# A nanobody against the arsenical resistance operon repressor

A proline, set in a loop between a strand and a helix, is the landmark of this site on the arsenical resistance operon repressor of Escherichia coli.

Target sequence: MLQLTPLQLFKNLSDETRLGIVLLLREMGELCVCDLCMALDQSQPKISRHLAMLRESGILLDRKQGKWVHYRLSPHIPSWAAQIIEQAWLSQQDDVQVIARKLASVNCSGSSKAVCI

Starting nanobody: QVQLVETGGGLVQPGGSLRLSCTASGFTFSDYYMRWVRQAPGKGLEWLSGIDPIDGFTTYADSVKGRFTISRDNAKNTLYLQMNSLQPDDTAVYFCAADKSDYIFSEFYPDEADYWGQGTQVTVSS

Co-folded model of the target and the binder:
């Protein structure tokens, strides 16, 4: 984890689920597993496995906030890697923002955390 | 209402030091990425340094690395910038800024933040 290499970054981002996680975190800042499952329409075991891979590679950090574990892009990501993520996000921004607006609407109703079982 | 107020600017000779403070009110300071940005006369905004609210990780622009140190005191809602070995090209208005969003991308957008201070002048001249 001390040094994220380009090979490690591209290996992680070459998966549709892990790329989706990274781009949604770029868009929304911080999300829990429930949010990611709903946004990507995937099971919690799958999402949790991909989150573990991203965390072990140094791309994500987790923290407890209240009762829930939240994930965010790591502040330790080197600037070159952040630039790659930024450009990927710009290329997909319309699609990511559609997903983010739907997720924010559910969160405003207060049901998002209860739904993620 | 949100306020960020910078203090500690002034006139200093080359090689000197200053410590800037930025006092925050009206939001939960400990949740926010904090950063320093400066604007030299006739220039655009230049990102200088940022500090993560969660693990305290700090980053610096190459132009100030080794000379400037960012820190924060969440109990006092205050951000600091210790500036050493000041040179004439450090002359600028210095702003603090706060971002709720991802810290690692804020350096790509030095003119965008959720909240801004009004700035404090630093002049380095003999």
């Amino acid at each position: 984890m001390l040094q994220l290499t380009p090979l490690q970054l591209f290996k992680n981002l070459s998966d549709e689920t892990r790329l989706g996680i990274v781009l949604l975190l770029r868009e929304m800042g911080e999300l829990c597993v429930c949010d990611l499952c709903m946004a990507l329409d995937q099971s919690q075991p799958k999402i949790s496995r991909h989150l573990a891979m991203l965390r072990e590679s140094g791309i994500l950090l987790d923290r407890k906030q209240g009762k829930w574990v939240h994930y965010r892009l790591s502040p330790h990501i080197p600037s070159w890697a952040a630039q790659i993520i930024e450009q990927a996000w710009l290329s997909q921004q319309d699609d990511v923002q559609v997903i983010a607006r739907k997720l924010a609407s559910v969160n405003c109703s207060g049901s998002s955390k209860a739904v993620c079982i | 209402q949100v306020q960020l107020v910078e203090t500690g600017g002034g006139l200093v000779q080359p090689g000197g030091s200053l410590r800037l403070s930025c006092t925050a009110s009206g939001f939960t300071f400990s949740d926010y990425y904090m950063r320093w940005v400066r604007q030299a006369p006739g220039k655009g905004l230049e990102w200088l340094s940022g500090i993560d609210p969660i693990d305290g990780f700090t980053t610096y622009a190459d132009s100030v690395k080794g000379r400037f140190t960012i820190s924060r005191d969440n109990a006092k809602n205050t951000l600091y910038l210790q500036m050493n070995s000041l040179q004439p090209d450090d002359t600028a208005v210095y702003f603090c800024a706060a971002d709720k969003s991802d810290y690692i991308f804020s350096e790509f957008y030095p003119d965008e933040a959720d909240y801004w201070g009004q700035g404090t002048q630093v002049t380095v001249s003999s």

All structures and outcomes here are computed, and none has been checked by experiment. Numbering is sequential along each chain and follows no antibody scheme.

The nanobody's CDR2 loop meets that proline, Pro75, and the target's nearby Arg72 and His76, while CDR3 extends along the target helix bearing Glu86. Each design is built on and compared with the reference, the best so far, initially the starting nanobody.

## The proline loop and its neighbouring helix

What does D52I+F57Y+F105Y do? Predicted binding is far weaker, and the reference stands. The binder's Asp52 originally forms a salt bridge with target Arg72, its Phe57 rests against Pro75 and His76, and its Phe105 nestles among target Arg26, Leu73, Ala82, Ile85 and Glu86. The new design cannot be placed reliably. Losing a charge or burying a hydroxyl could be responsible, but the effects cannot be separated.

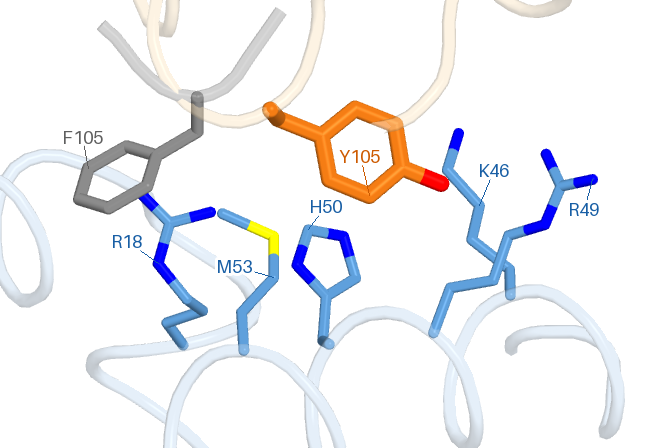
F105Y, with the old binder overlaid on the new pose, shows the old side chain in gray, the new in orange, and target residues including Lys46, Arg49 and His50 in blue. These views use one predicted model apiece and draw its polar contacts as dashes; the discussion ignores those that don't recur across predictions.

How does Y109R fare in CDR3? It is expected to be a much weaker binder and is dropped. The binder's Tyr109 lies against target Glu86 and hydrogen-bonds to it. Arginine could in principle pair with that glutamate, yet no trustworthy pose emerges, suggesting that opposite charge alone does not replace the ring here.

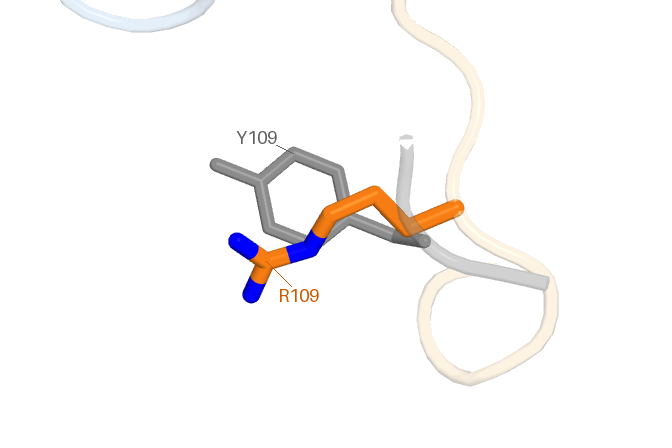
Y109R is shown with the old binder overlaid on the new pose and no target residue close enough to draw.

What about D102L+Y109R+D111N? Predicted binding is stronger, and this becomes the reference. The binder's Arg109 forms a salt bridge with target Glu86 and leans on Trp89, though it sits near the target's like-charged Arg26. Binder Leu102 only grazes Arg26, much as aspartate did, position 111 has no lasting contact before or after, and Tyr103 leaves target Pro75. Since Y109R alone fares badly, the difference lies in replacing one or both aspartates, perhaps through the loop's charge or shape.

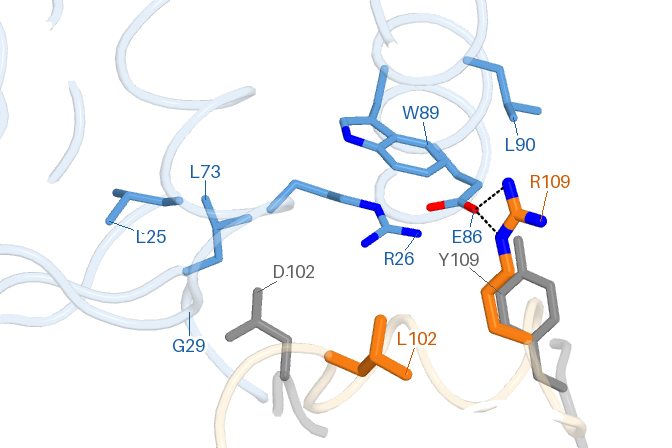
Y109R and D102L appear with target residues including Arg26, Leu73, Glu86 and Trp89.

## CDR2 and the proline loop

What follows from F57T? Binding is predicted to be far weaker, so the reference is unchanged. The binder's Phe57 covers target Pro75 and His76, whereas threonine leaves the pose uncertain. Aromatic rings stack well on proline and histidine, and a short, polar side chain probably cannot span both.

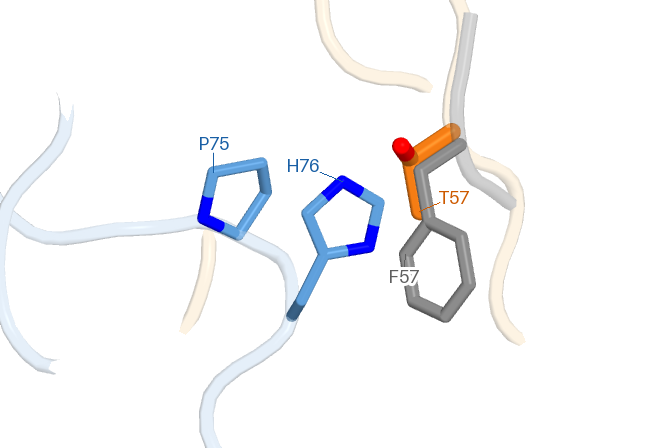
F57T is shown beside target Pro75 and His76.

How does D52E+F57L+Y103Q compare? This design is expected to bind much more weakly and is set aside. In the reference, binder Asp52 pairs with target Arg72, binder Tyr103 rests on that same arginine, and Phe57 covers the proline loop. No dependable contacts can be read for their replacements. Glutamate keeps the charge and leucine the hydrophobicity, so length and shape may matter, although losing the tyrosine could also explain the result.

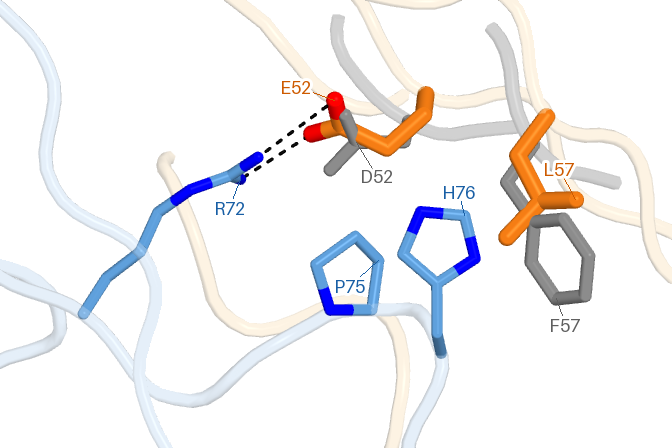
D52E and F57L appear with target Arg72, Pro75 and His76.

Where does D52N+F57E+E107F lead? It leads to far weaker predicted binding and is not kept. The binder loses the charge facing target Arg72, the ring over Pro75, and a CDR3 glutamate that only brushes target Ser79. With the complex poorly defined, the first two are plausible causes, but neither is isolated.

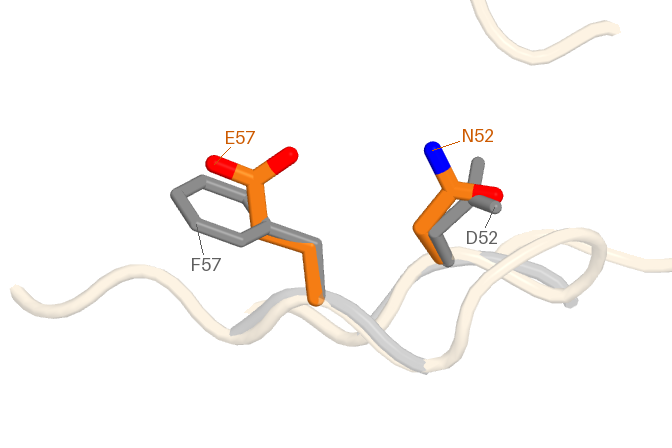
D52N and F57E are shown with the old binder overlaid on the new pose and no target residue within drawing range.

What is the effect of D55Q? Predicted binding is much weaker, and aspartate stays. The binder's Asp55 hydrogen-bonds to target His76, while the glutamine design finds no settled position. Glutamine can also form hydrogen bonds, so the shorter reach or negative charge of aspartate probably matters.

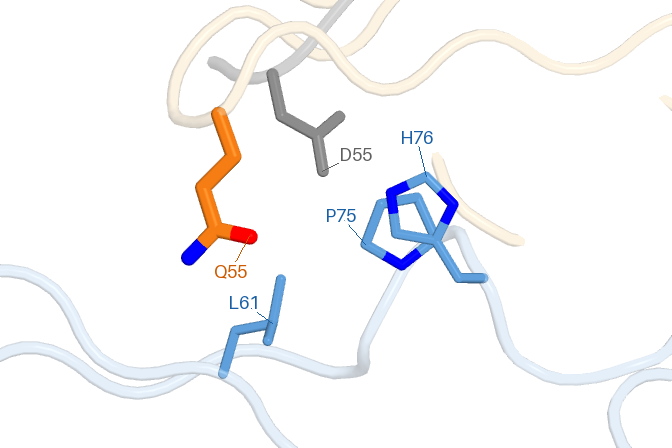
D55Q is shown with target Leu61, Pro75 and His76.

## The middle of CDR3

How does the interface respond to I104W? The design is expected to be a far weaker binder and is discarded. The binder's Ile104 fits against target Pro75 and Ile77. Tryptophan yields no reliable arrangement, possibly because its broad ring crowds a space suited to a compact side chain.

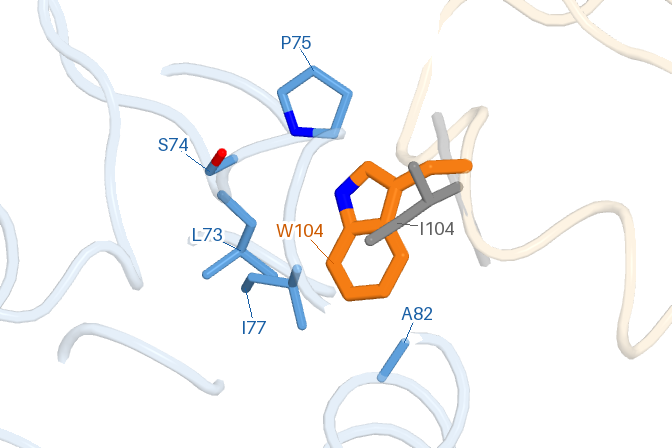
I104W appears among target residues including Leu73, Pro75 and Ile77.

What happens with S106A? Predicted binding is stronger, and the substitution joins the reference. Neither serine nor alanine at this binder position keeps a contact with the target, so contacts do not explain the gain. Alanine may favor a loop shape that presents the binder's neighbouring Phe105 and Phe108.

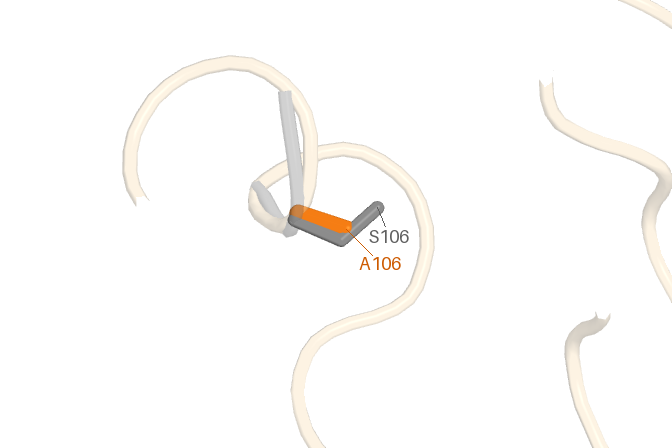
S106A is shown with no target residue near enough to draw.

What comes of I104F+F105V+F108Q? Modelled binding is much weaker, and the reference holds. These binder positions form a hydrophobic face, with Ile104 on the proline loop, Phe105 reaching target Leu73 and Ile85, and Phe108 on target Ala82, Gln83 and Glu86. Enlarging one, shrinking another and making the third polar leaves the docking in doubt, presumably by spoiling their combined fit.

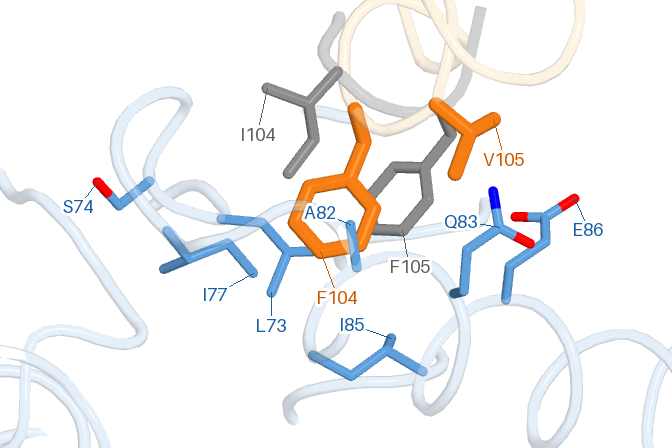
I104F and F105V appear with target residues including Leu73, Ile77, Ala82 and Ile85.

How does L102W turn out? It is expected to bind far more weakly, so leucine remains. Where binder Leu102 skims target Arg26, tryptophan presses against it and hydrogen-bonds to the backbone of Arg26 and Glu27. Binder Tyr103 also gains hydrogen bonds to target Arg72 and the Leu73 backbone, and touches Pro75. However, binder Ile104 loses target Ile77, and binder Phe108 loses Glu86. The contacts do not clearly account for so large a drop, though the bulky ring may strain the loop.

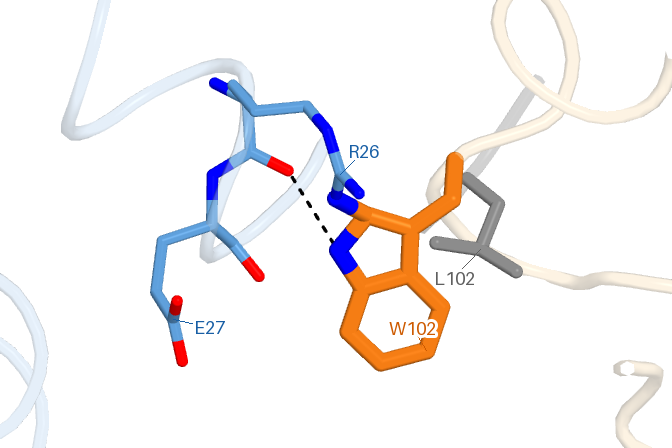
L102W is shown beside target Arg26 and Glu27.

## CDR2 and the strand arginines

What does D52N+I54K+F57K bring? Predicted binding is far weaker, and none of these is carried forward. In the reference, binder Ile54 lies along target Arg63 and Arg72, while Asp52 and Phe57 both touch target Pro75. The new design has no convincing pose. Removing the salt bridge to Arg72 and adding two lysines near the target's arginines probably turns attraction into repulsion.

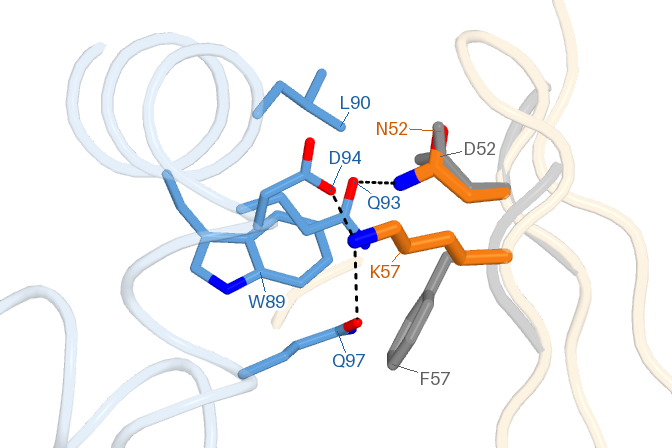
F57K and D52N, with the old binder overlaid on the new pose, appear with target residues including Trp89, Gln93 and Asp94.

## CDR3 along the helix and strand

How does F108H do? A much weaker binder is expected, and phenylalanine is retained. The binder's Phe108 lies across target Ala82, Gln83 and Glu86, but with histidine the placement becomes unreliable. A smaller, more polar ring may cover this helix surface poorly.

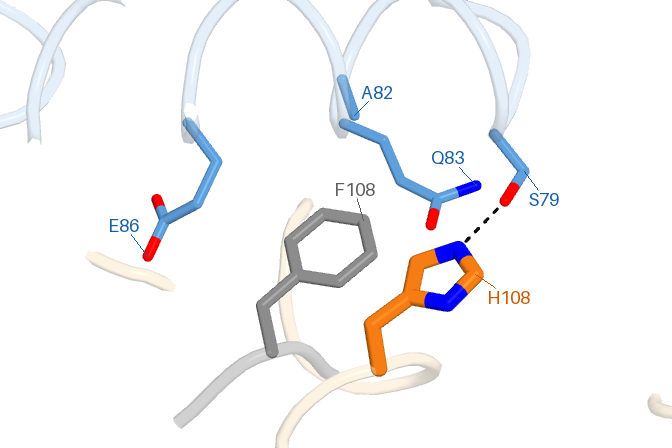
F108H is shown with target Ser79, Ala82, Gln83 and Glu86.

What results from R109Y, a return to the starting residue? Predicted binding is stronger, making this the reference. The binder trades its salt bridge with target Glu86 for a hydrogen bond and ring contact, and no longer holds a positive charge there near target Arg26. Binder Tyr103 gains hydrogen bonds to target Arg72 and the Leu73 backbone, while binder Ile104 loses Ile77. Tyrosine is preferred in both direct comparisons, suggesting that the earlier triple substitution gains despite its arginine.

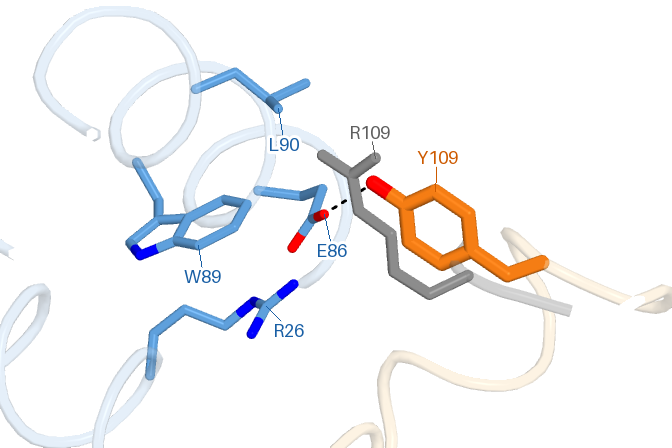
R109Y appears with target Arg26, Glu86, Trp89 and Leu90.

What does Y103N change? The design is expected to be a weaker binder and is not adopted. Binder Tyr103 rests on target Leu73 and hydrogen-bonds to its backbone and to Arg72. Asparagine, probably too short to reach, holds no stable contact, and the return of binder Ile104 to target Ile77 apparently does not compensate.

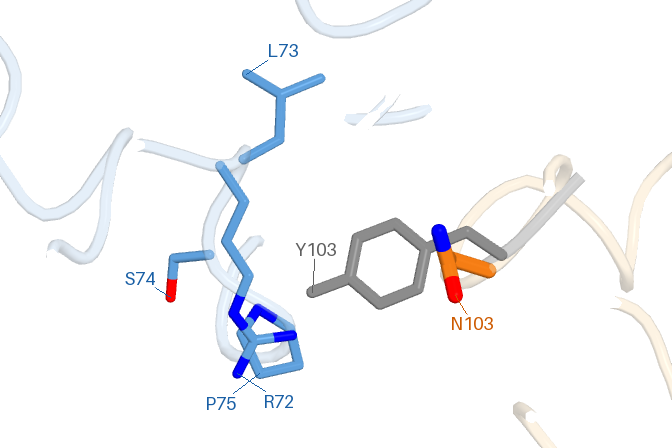
Y103N is shown with target Arg72, Leu73, Ser74 and Pro75.

## The whole interface

The best design carries D102L+S106A+D111N and is expected to be a far stronger binder than the starting nanobody.

Its sequence: QVQLVETGGGLVQPGGSLRLSCTASGFTFSDYYMRWVRQAPGKGLEWLSGIDPIDGFTTYADSVKGRFTISRDNAKNTLYLQMNSLQPDDTAVYFCAADKSLYIFAEFYPNEADYWGQGTQVTVSS

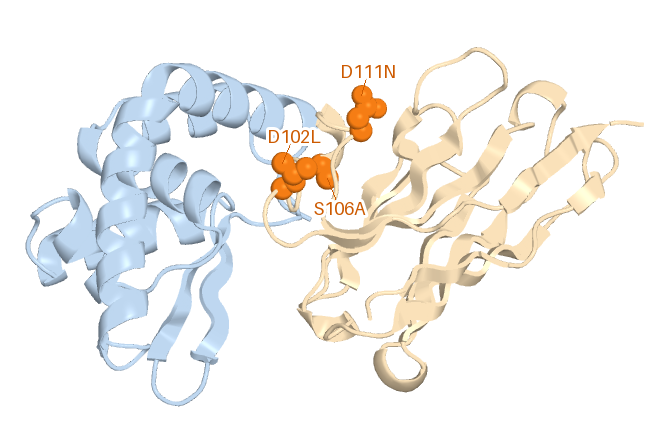
The final complex shows the target in pale blue, the binder in pale orange, and side chains that differ from the start as orange spheres.

In the binder's CDR2, the predictions favor short acids at 52 and 55, facing target Arg72 and His76, with isoleucine retained at 54 and phenylalanine at 57 over target Pro75. In CDR3 they favor compact Ile104, the hydrophobic rings of Phe105 and Phe108 against the helix, and tyrosines at 103 and 109 that both pack and hydrogen-bond. The case for 52, 54 and 105 is less direct, since they change only in combinations.

The predictions argue against positive charge near the target's arginines, tryptophan at binder positions 102 or 104, and smaller, polar replacements for the contacting rings. They favor keeping that core intact and placing modest, uncharged side chains at CDR3 positions that scarcely meet the target.